The binder covers a patch of a universal stress protein from a Peptococcaceae bacterium where a β-strand runs beside a helix. The strand offers backbone groups for hydrogen bonding, and the helix presents a mixture of charged, aliphatic and aromatic side chains. The binder is a nanobody (VHH), numbered sequentially along its chain rather than by an antibody scheme. All structures and effects described here are computed, and none has been confirmed by experiment.

Target sequence: MFHKILVATDGSENALRAARFALELWRLQPEAKVALIHVYSVTPYTSVPPEAPFLPSLEKFIEEKSRQILDNTAKILQEAGVKVETITAEGEPGRVICDYAKKHGYDHIVIGARGSGLAELLFGSVAEKVVHLASCPVAVVK

Starting nanobody: QVQLVESGGGLVQVGGSLRLSCVVSGSIFSMATVGWYRQAPGKRREMVADIFESGSKAYAGSVKGRFTISRDNAKKTSYLQMNNVKPEDTGVYYCRLDYDGTYWGQGTQVTVSS

Predicted starting complex, target first:
Amino acid sequence: MFHKILVATDGSENALRAARFALELWRLQPEAKVALIHVYSVTPYTSVPPEAPFLPSLEKFIEEKSRQILDNTAKILQEAGVKVETITAEGEPGRVICDYAKKHGYDHIVIGARGSGLAELLFGSVAEKVVHLASCPVAVVK
Amino acid sequence: QVQLVESGGGLVQVGGSLRLSCVVSGSIFSMATVGWYRQAPGKRREMVADIFESGSKAYAGSVKGRFTISRDNAKKTSYLQMNNVKPEDTGVYYCRLDYDGTYWGQGTQVTVSS
Repeated sequence: MFHKILVATDGSENALRAARFALELWRLQPEAKVALIHVYSVTPYTSVPPEAPFLPSLEKFIEEKSRQILDNTAKILQEAGVKVETITAEGEPGRVICDYAKKHGYDHIVIGARGSGLAELLFGSVAEKVVHLASCPVAVVK
Repeated sequence: QVQLVESGGGLVQVGGSLRLSCVVSGSIFSMATVGWYRQAPGKRREMVADIFESGSKAYAGSVKGRFTISRDNAKKTSYLQMNNVKPEDTGVYYCRLDYDGTYWGQGTQVTVSS
């Protein structure tokens, strides 16, 4: 019983596999609503001094990259006929994903086991945090 | 009693800017999540932007960095800055507050014209 599915993506191969899993869930219940969320942080990009003249272009770069990630992941679902909503969010990824899911009544979260980060953990830090914070079932896709 | 009053709506030309405000009465504002929604005629109310009590933000893809949500806890007010508006941005904009329940304002009309 899944009526609203939230898929988290960072554009990684694991995130694409998570989207494919969400597609299989949708095929079981095509009335389900599917949304994609991408969470970005400006912290790595704001280590440049604030007086730097390229700060507005950095914001535009982040926005365009986020759109590219969402568009590329969304294609998997859209090509199969799913009407997918896209969400761009700023903040700490695990917390934001769970807060968004709770506020908007998502009854399933789908996330890749690991992202594009350098940590070679069994599960990525985002997946681990989502599992701990979520108020609904979480599918962690390998 | 919690009341939400939206303001700042009106007529704006394509490519223009508009700033919406949502003033909240009551002590729960700083602990709540604030959302902005919109509804075009004949369509369902759709999410536009959220700002959580943590300061984290979420935006619908359709507003693609054109809109910015913010909050001022001292004034118990949330703002939605709408830049580079498009005809599809036309609709009634609603403020939503979530804490110990869900509270809605009455809405403010935004009309984008050429």

In the starting model, nanobody Lys57, Tyr59 and Gly61 hydrogen-bond backbone to backbone with target Glu90, Thr88 and Thr86. Nanobody Met47, Phe52 and Ala58 rest against target Tyr100, while Thr33, Asp50, Arg96 and Asp98 surround target Lys103. Every substitution below is in the nanobody. Each design is compared with the reference, the best design up to that point, which is initially the starting nanobody.

## Design 1: Lys57→His

Lys57→His, in CDR2, is predicted to impair binding. The histidine keeps the backbone hydrogen bond to target Glu90 and also packs against that residue, so the contacts alone don't explain the loss. One possibility is that a mostly neutral histidine gives up the attraction between lysine and the nearby glutamate. Lys57 stays.

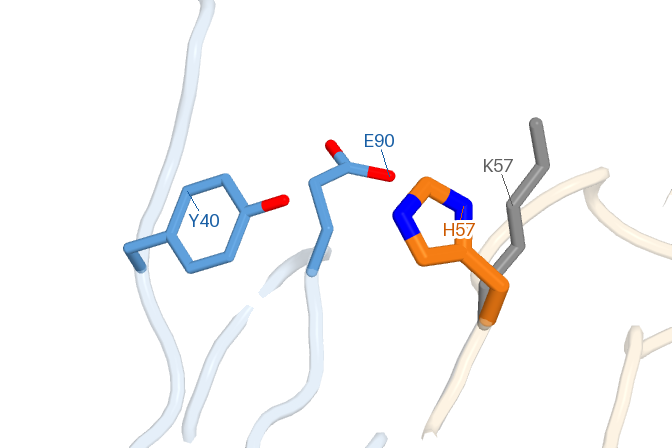
Lys57→His near target Tyr40 and Glu90, with the old side chain in gray, the new one in orange and target residues in blue. In every panel, a dashed line is a polar contact in that particular model; the text goes by what most predictions agree on, which may be fewer bonds.

## Design 2: Asp50→Pro and Tyr59→Phe

Together, Asp50→Pro and Tyr59→Phe give a large predicted loss. In the reference, Asp50 in CDR2 forms a salt bridge with target Lys103 and a hydrogen bond to His104, while Tyr59 pairs with the backbone of target Thr88. The variant has no reliably modelled binding position. Proline removes the carboxylate and constrains the backbone, whereas phenylalanine removes only a hydroxyl, but this design cannot separate their effects. Neither is kept.

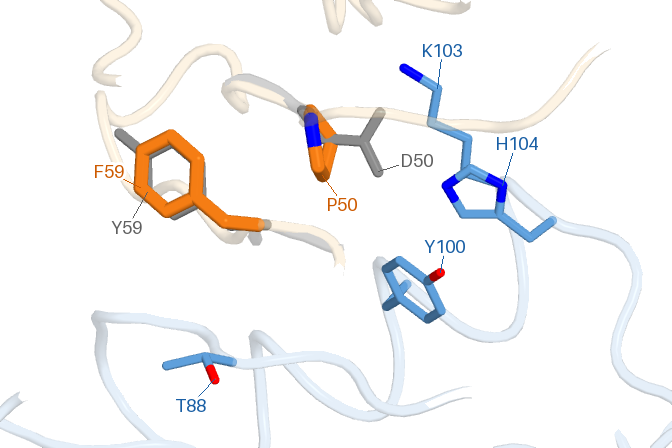
Asp50→Pro and Tyr59→Phe laid onto the reference pose, with target Thr88, Tyr100, Lys103 and His104.

## Design 3: Thr33→Ile and Val34→Glu

The CDR1 substitutions Thr33→Ile and Val34→Glu are expected to enhance affinity. Ile33 packs against target Lys103 as threonine did, and its larger nonpolar surface may better suit the lysine's hydrocarbon stem. Val34 only grazed Lys103, whereas Glu34 hydrogen-bonds to it through the nanobody backbone. Nanobody Phe52 also gains contact with target Val96. The credit cannot be divided, and both substitutions enter the reference.

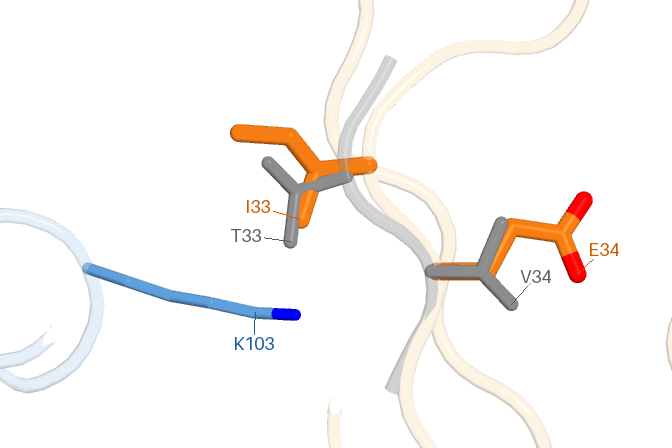
Thr33→Ile and Val34→Glu beside target Lys103.

## Design 4: Ser56→Thr and Ala58→Gln

With Ser56→Thr and Ala58→Gln, the nanobody is expected to be a much weaker binder. Both original CDR2 residues are small: Ser56 sits against target Val96, and Ala58 against target Ala89 and Tyr100, where strand meets helix. No dependable complex emerges for the variant. Extra bulk may hold the nanobody away from the target strand, though either substitution could be responsible. The reference is unchanged.

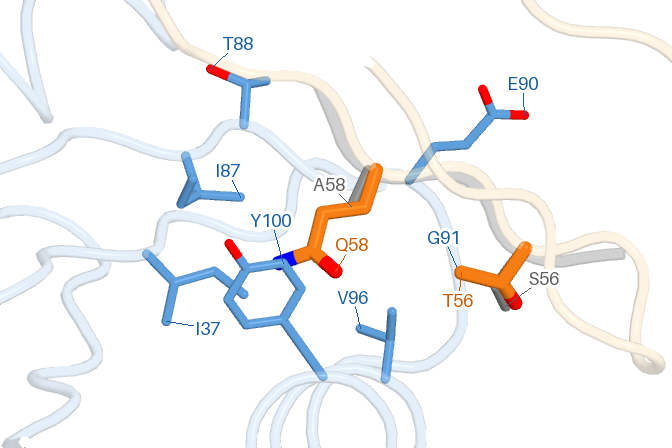
Ser56→Thr and Ala58→Gln superimposed on the reference pose, with target residues including Thr88, Glu90, Val96 and Tyr100.

## Design 5: Ser56→Tyr and Lys57→His

Combining Ser56→Tyr with Lys57→His is predicted to be strongly deleterious. The reference uses these positions to touch target Val96 and pair with the backbone of Glu90, but the variant's placement is too uncertain to assign contacts. His57 alone gave a smaller predicted loss on the starting sequence, which suggests that the large ring at position 56 adds a problem of its own. Both are dropped.

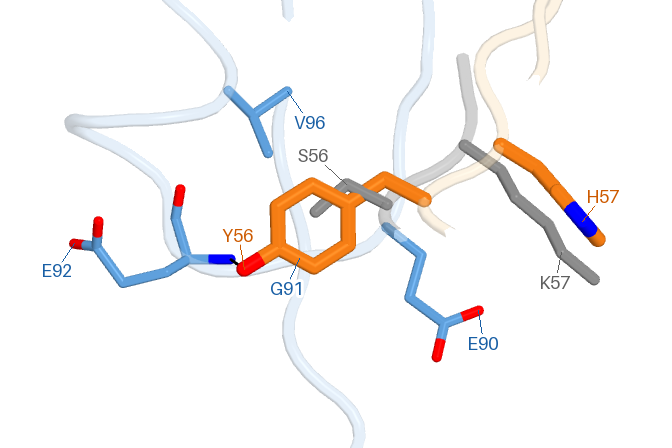
Ser56→Tyr and Lys57→His near target Glu90, Gly91, Glu92 and Val96.

## Design 6: Asp50→Tyr and Phe52→Leu

Asp50→Tyr with Phe52→Leu is expected to reduce affinity sharply. Asp50 engages target Lys103 and His104, and the ring of Phe52 lies across target Val96, Asp99, Tyr100 and Lys103. The variant finds no convincing position on the target. Tyrosine cannot replace a salt bridge and leucine lacks a broad flat face, so either could weaken the hold on the helix. The reference stands.

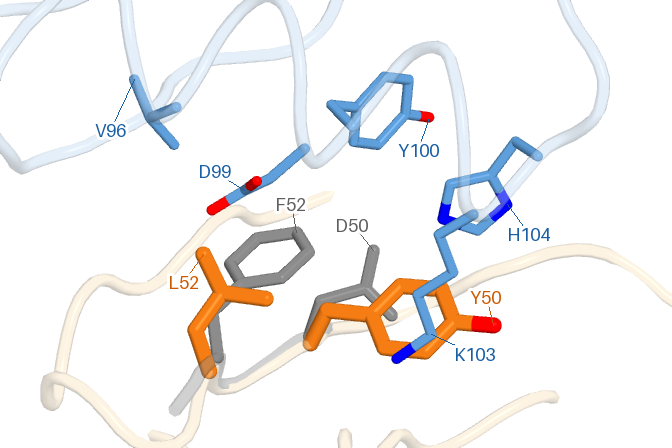
Asp50→Tyr and Phe52→Leu placed on the reference pose, with target Val96, Asp99, Tyr100, Lys103 and His104.

## Design 7: Arg96→Glu

The CDR3 substitution Arg96→Glu is predicted to improve binding. The arginine packed against target Lys103 and hydrogen-bonded to its backbone, but also brought a positive charge close to it. Glutamate forms a salt bridge with the lysine instead, and turning repulsion into attraction is the likely source of the gain.

Elsewhere, nanobody Lys57 now packs against target Glu90, while Tyr37 loses a hydrogen bond to target His104 and Ala58 loses contact with target Ala89. Glu96 is carried forward.

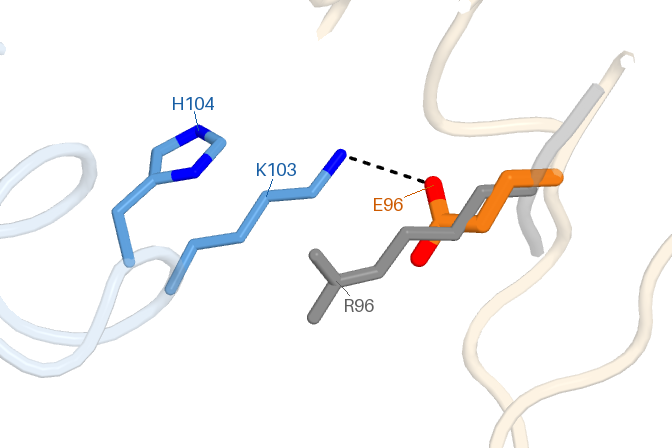
Arg96→Glu beside target Lys103 and His104.

## Design 8: Ser56→Phe and Ala58→Leu

A large predicted loss follows from Ser56→Phe and Ala58→Leu. Serine and alanine fit against target Val96 and Tyr100, respectively, but their replacements yield no trustworthy binding mode. Hydrophobic side chains might seem suited to these neighbors. However, this pair fares poorly just as the more polar pair in design 4 did, which points to size as the shared difficulty. Neither is retained.

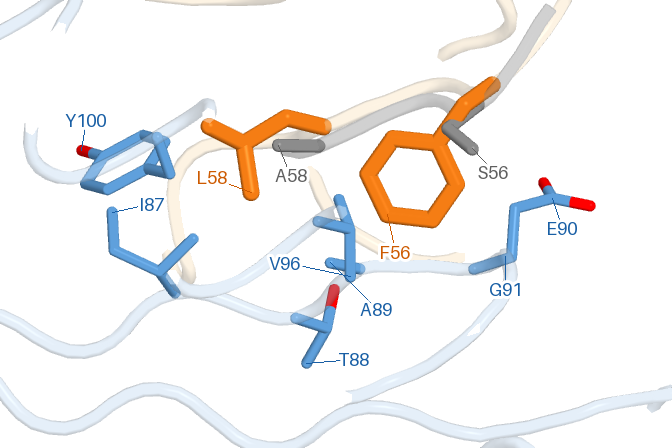
Ser56→Phe and Ala58→Leu overlaid on the reference pose, with target residues including Ala89, Glu90, Val96 and Tyr100.

## Design 9: Gly35→Arg

Gly35→Arg, in CDR1, is predicted to impair binding severely. The glycine lies just within reach of target Lys103, and with arginine there the complex cannot be modelled with confidence. A long cationic side chain probably crowds the residues around the lysine, repels it, or both. Gly35 remains.

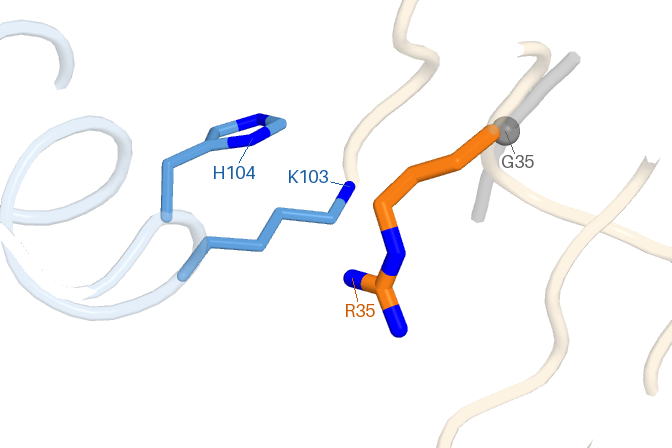
Gly35→Arg near target Lys103 and His104.

## Design 10: Glu34→Val and Ser54→Asn

Glu34→Val and Ser54→Asn are together predicted to be beneficial. Glu34 only brushes target Lys103 in the current reference, and the restored valine makes no consistent target contact. In CDR2, Ser54 lightly touches target Arg95, while the longer asparagine grazes Asp99 as well. The salt bridge from nanobody Asp50 to target Lys103 gives way to one from Asp98, and Phe52 loses contact with target Val96.

These shifts do not clearly explain the gain or show which substitution provides it, although Glu34 appears dispensable in this background. Both pass into the reference.

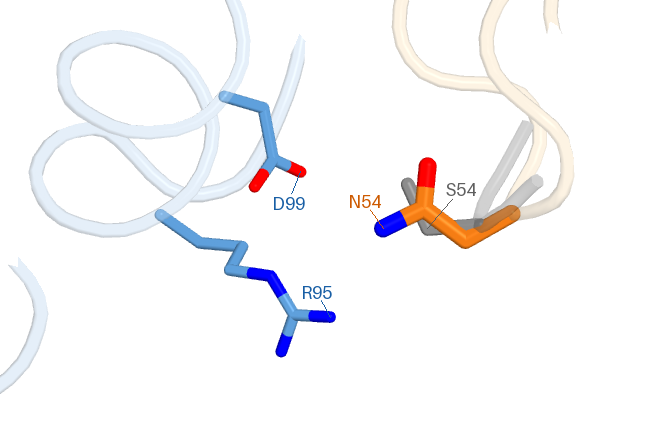
Ser54→Asn beside target Arg95 and Asp99.

## Design 11: Phe52→Ile and Tyr59→Leu

The design carrying Phe52→Ile and Tyr59→Leu is expected to be a far weaker binder. Phe52 covers target Asp99, Tyr100 and Lys103, and Tyr59 pairs with the backbone of Thr88. With both rings replaced by branched aliphatic groups, the model settles on no clear arrangement. Hydrophobicity alone seems insufficient at one or both positions. The reference keeps both aromatics.

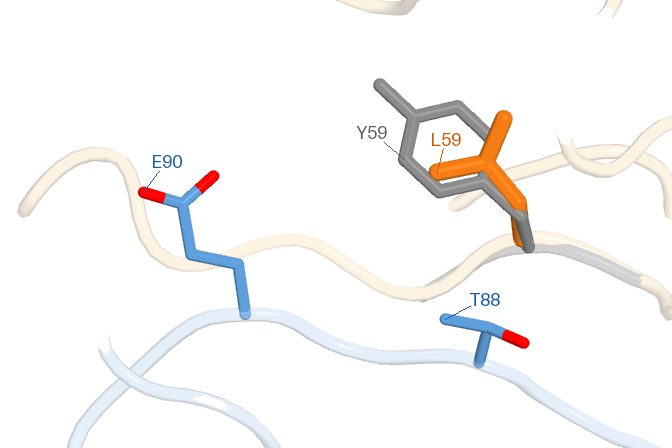
Tyr59→Leu near target Thr88 and Glu90.

## Design 12: Ser56→Pro and Lys57→Ala

Ser56→Pro plus Lys57→Ala is expected to reduce affinity greatly. Where serine packed against target Val96, proline only skims Val96 and Glu90. Ala57 preserves the backbone hydrogen bond to Glu90 but loses the lysine's packing against it. Nanobody Ala58 regains contact with target Ala89, while Phe52 comes away from target Tyr100. Backbone pairing thus seems unable to compensate for looser side-chain packing around it. Both substitutions are discarded.

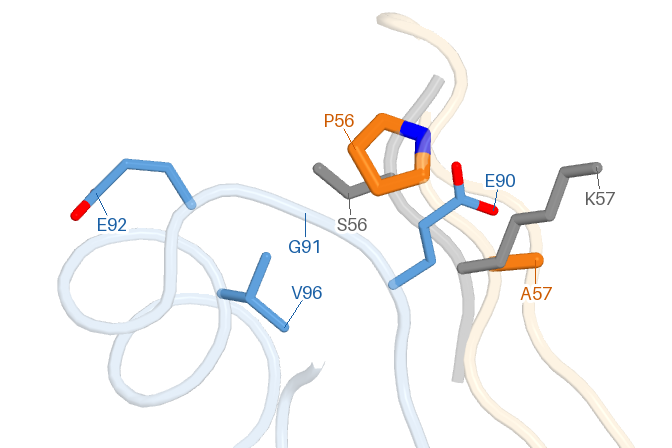
Ser56→Pro and Lys57→Ala with target Glu90, Gly91, Glu92 and Val96.

## Design 13: Val34→Ile

Val34→Ile is predicted to be neutral. Neither side chain makes a lasting contact with the target, and the loss of packing between nanobody Met47 and target Tyr100 carries no evident cost. This position usually points into the nanobody core, which may accommodate either residue. The reference retains valine.

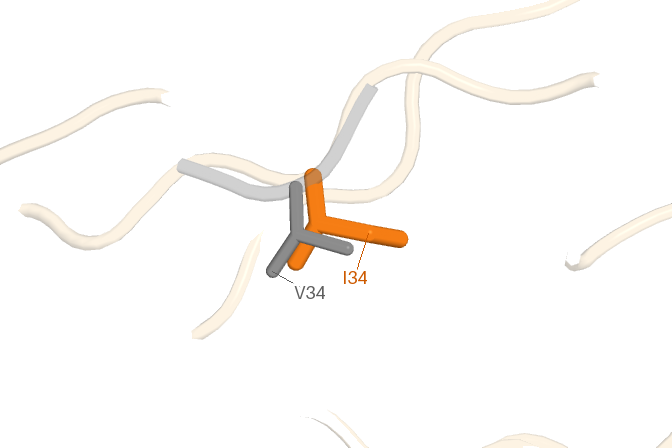
Val34→Ile, with no target residue close enough to be drawn.

## Design 14: Phe52→Asp and Tyr59→Gln

For Phe52→Asp with Tyr59→Gln, the result is a large predicted loss. The reference has Phe52 on the target helix and Tyr59 along the strand at Thr88, while the variant has no well-defined placement. Aspartate might complement target Lys103, but it also removes the ring and puts a negative charge near target Asp99. Glutamine's share of the loss is unknown, and neither substitution is kept.

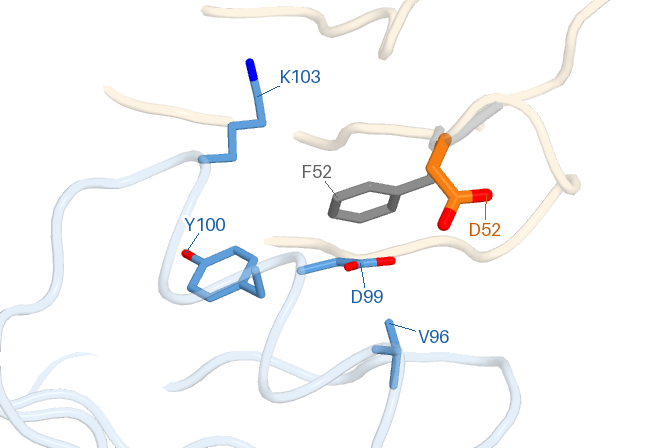
Phe52→Asp laid onto the reference pose, with target Val96, Asp99, Tyr100 and Lys103.

## Design 15: Tyr59→Phe

On its own, Tyr59→Phe is expected to leave affinity essentially unchanged. Phenylalanine makes the same backbone hydrogen bond with target Thr88, so the hydroxyl appears unnecessary. This makes Asp50→Pro the likelier cause of the predicted loss in design 2, although the background has since changed. Tyr59 stays in the reference.

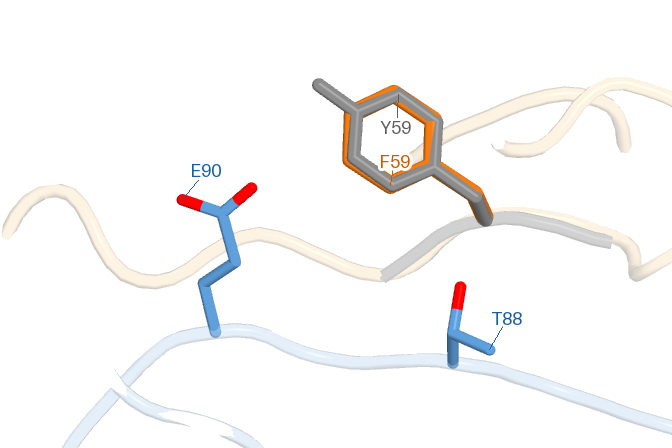
Tyr59→Phe beside target Thr88 and Glu90.

## Design 16: Ile33→Arg and Ser56→Gly

Ile33→Arg and Ser56→Gly are jointly predicted to be deleterious. Arg33 still packs against target Lys103 but brings a like charge close to it, and Gly56 trades serine's packing on target Val96 for glancing contact with Val96 and Glu90. Nanobody Asp50 and Phe52 lose their packing on Lys103. New contacts form from nanobody Phe52 to target Val96, Asp98 to Lys103, and Asn54 to Asp99, the last a hydrogen bond. Charge repulsion, poorer packing at position 56, or both may outweigh these additions. The reference is unchanged.

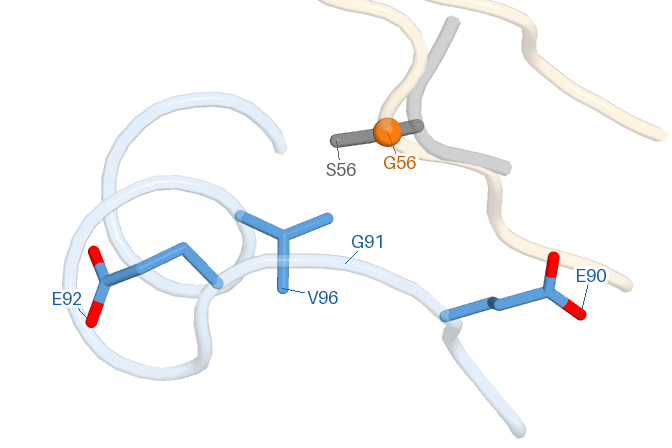
Ser56→Gly near target Glu90, Gly91, Glu92 and Val96.

## The final design

The best overall is design 10, which differs from the start by Thr33→Ile, Ser54→Asn and Arg96→Glu. Its interface is modelled with confidence, and it is expected to be a much stronger binder than the starting nanobody.

Final nanobody: QVQLVESGGGLVQVGGSLRLSCVVSGSIFSMAIVGWYRQAPGKRREMVADIFENGSKAYAGSVKGRFTISRDNAKKTSYLQMNNVKPEDTGVYYCELDYDGTYWGQGTQVTVSS

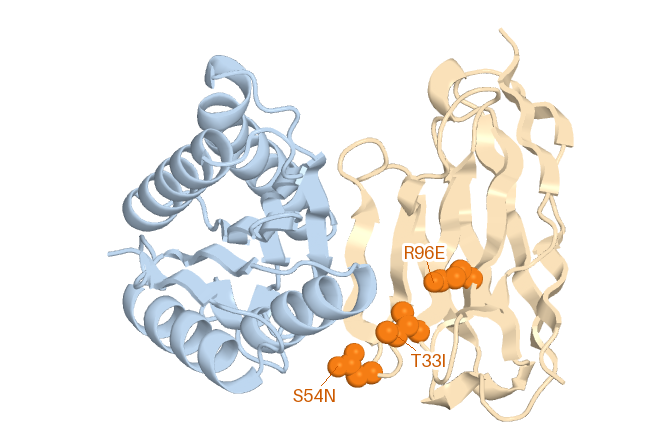
The final complex, with the target in pale blue, the nanobody in pale orange and the side chains that differ from the start as orange spheres.

## What this target wants from a binder

The predictions favor surrounding target Lys103 with acidic groups and close packing. Nanobody Glu96 and Asp98 form salt bridges with it, Ile33 packs against it, and Asp50 touches it while hydrogen-bonding to target His104. Glu96 is the only gain traced to a single substitution. Avoid positive charge here: removing arginine at position 96 gives a predicted gain, while designs adding it at 33 or 35 give predicted losses.

Along the rest of the helix, the models favor aromatic Phe52 over target Asp99 and Tyr100, with Met47 and a small Ala58 also against Tyr100, and Ser56 against target Val96. Every design replacing Asp50, Phe52, Ser56 or Ala58 is predicted to bind less well, though each carries a second substitution. At position 56 that includes glycine and proline as well as bulky residues, so serine is the safest choice.

On the strand, the predictions favor preserving the backbone pairing of nanobody Lys57, Tyr59 and Gly61 with target Glu90, Thr88 and Thr86. Lysine is preferred at 57 beside the glutamate, and either tyrosine or phenylalanine serves at 59. Away from these contacts, position 34 accepts valine or isoleucine, and Asn54 fits at the rim, although its own contribution is unresolved.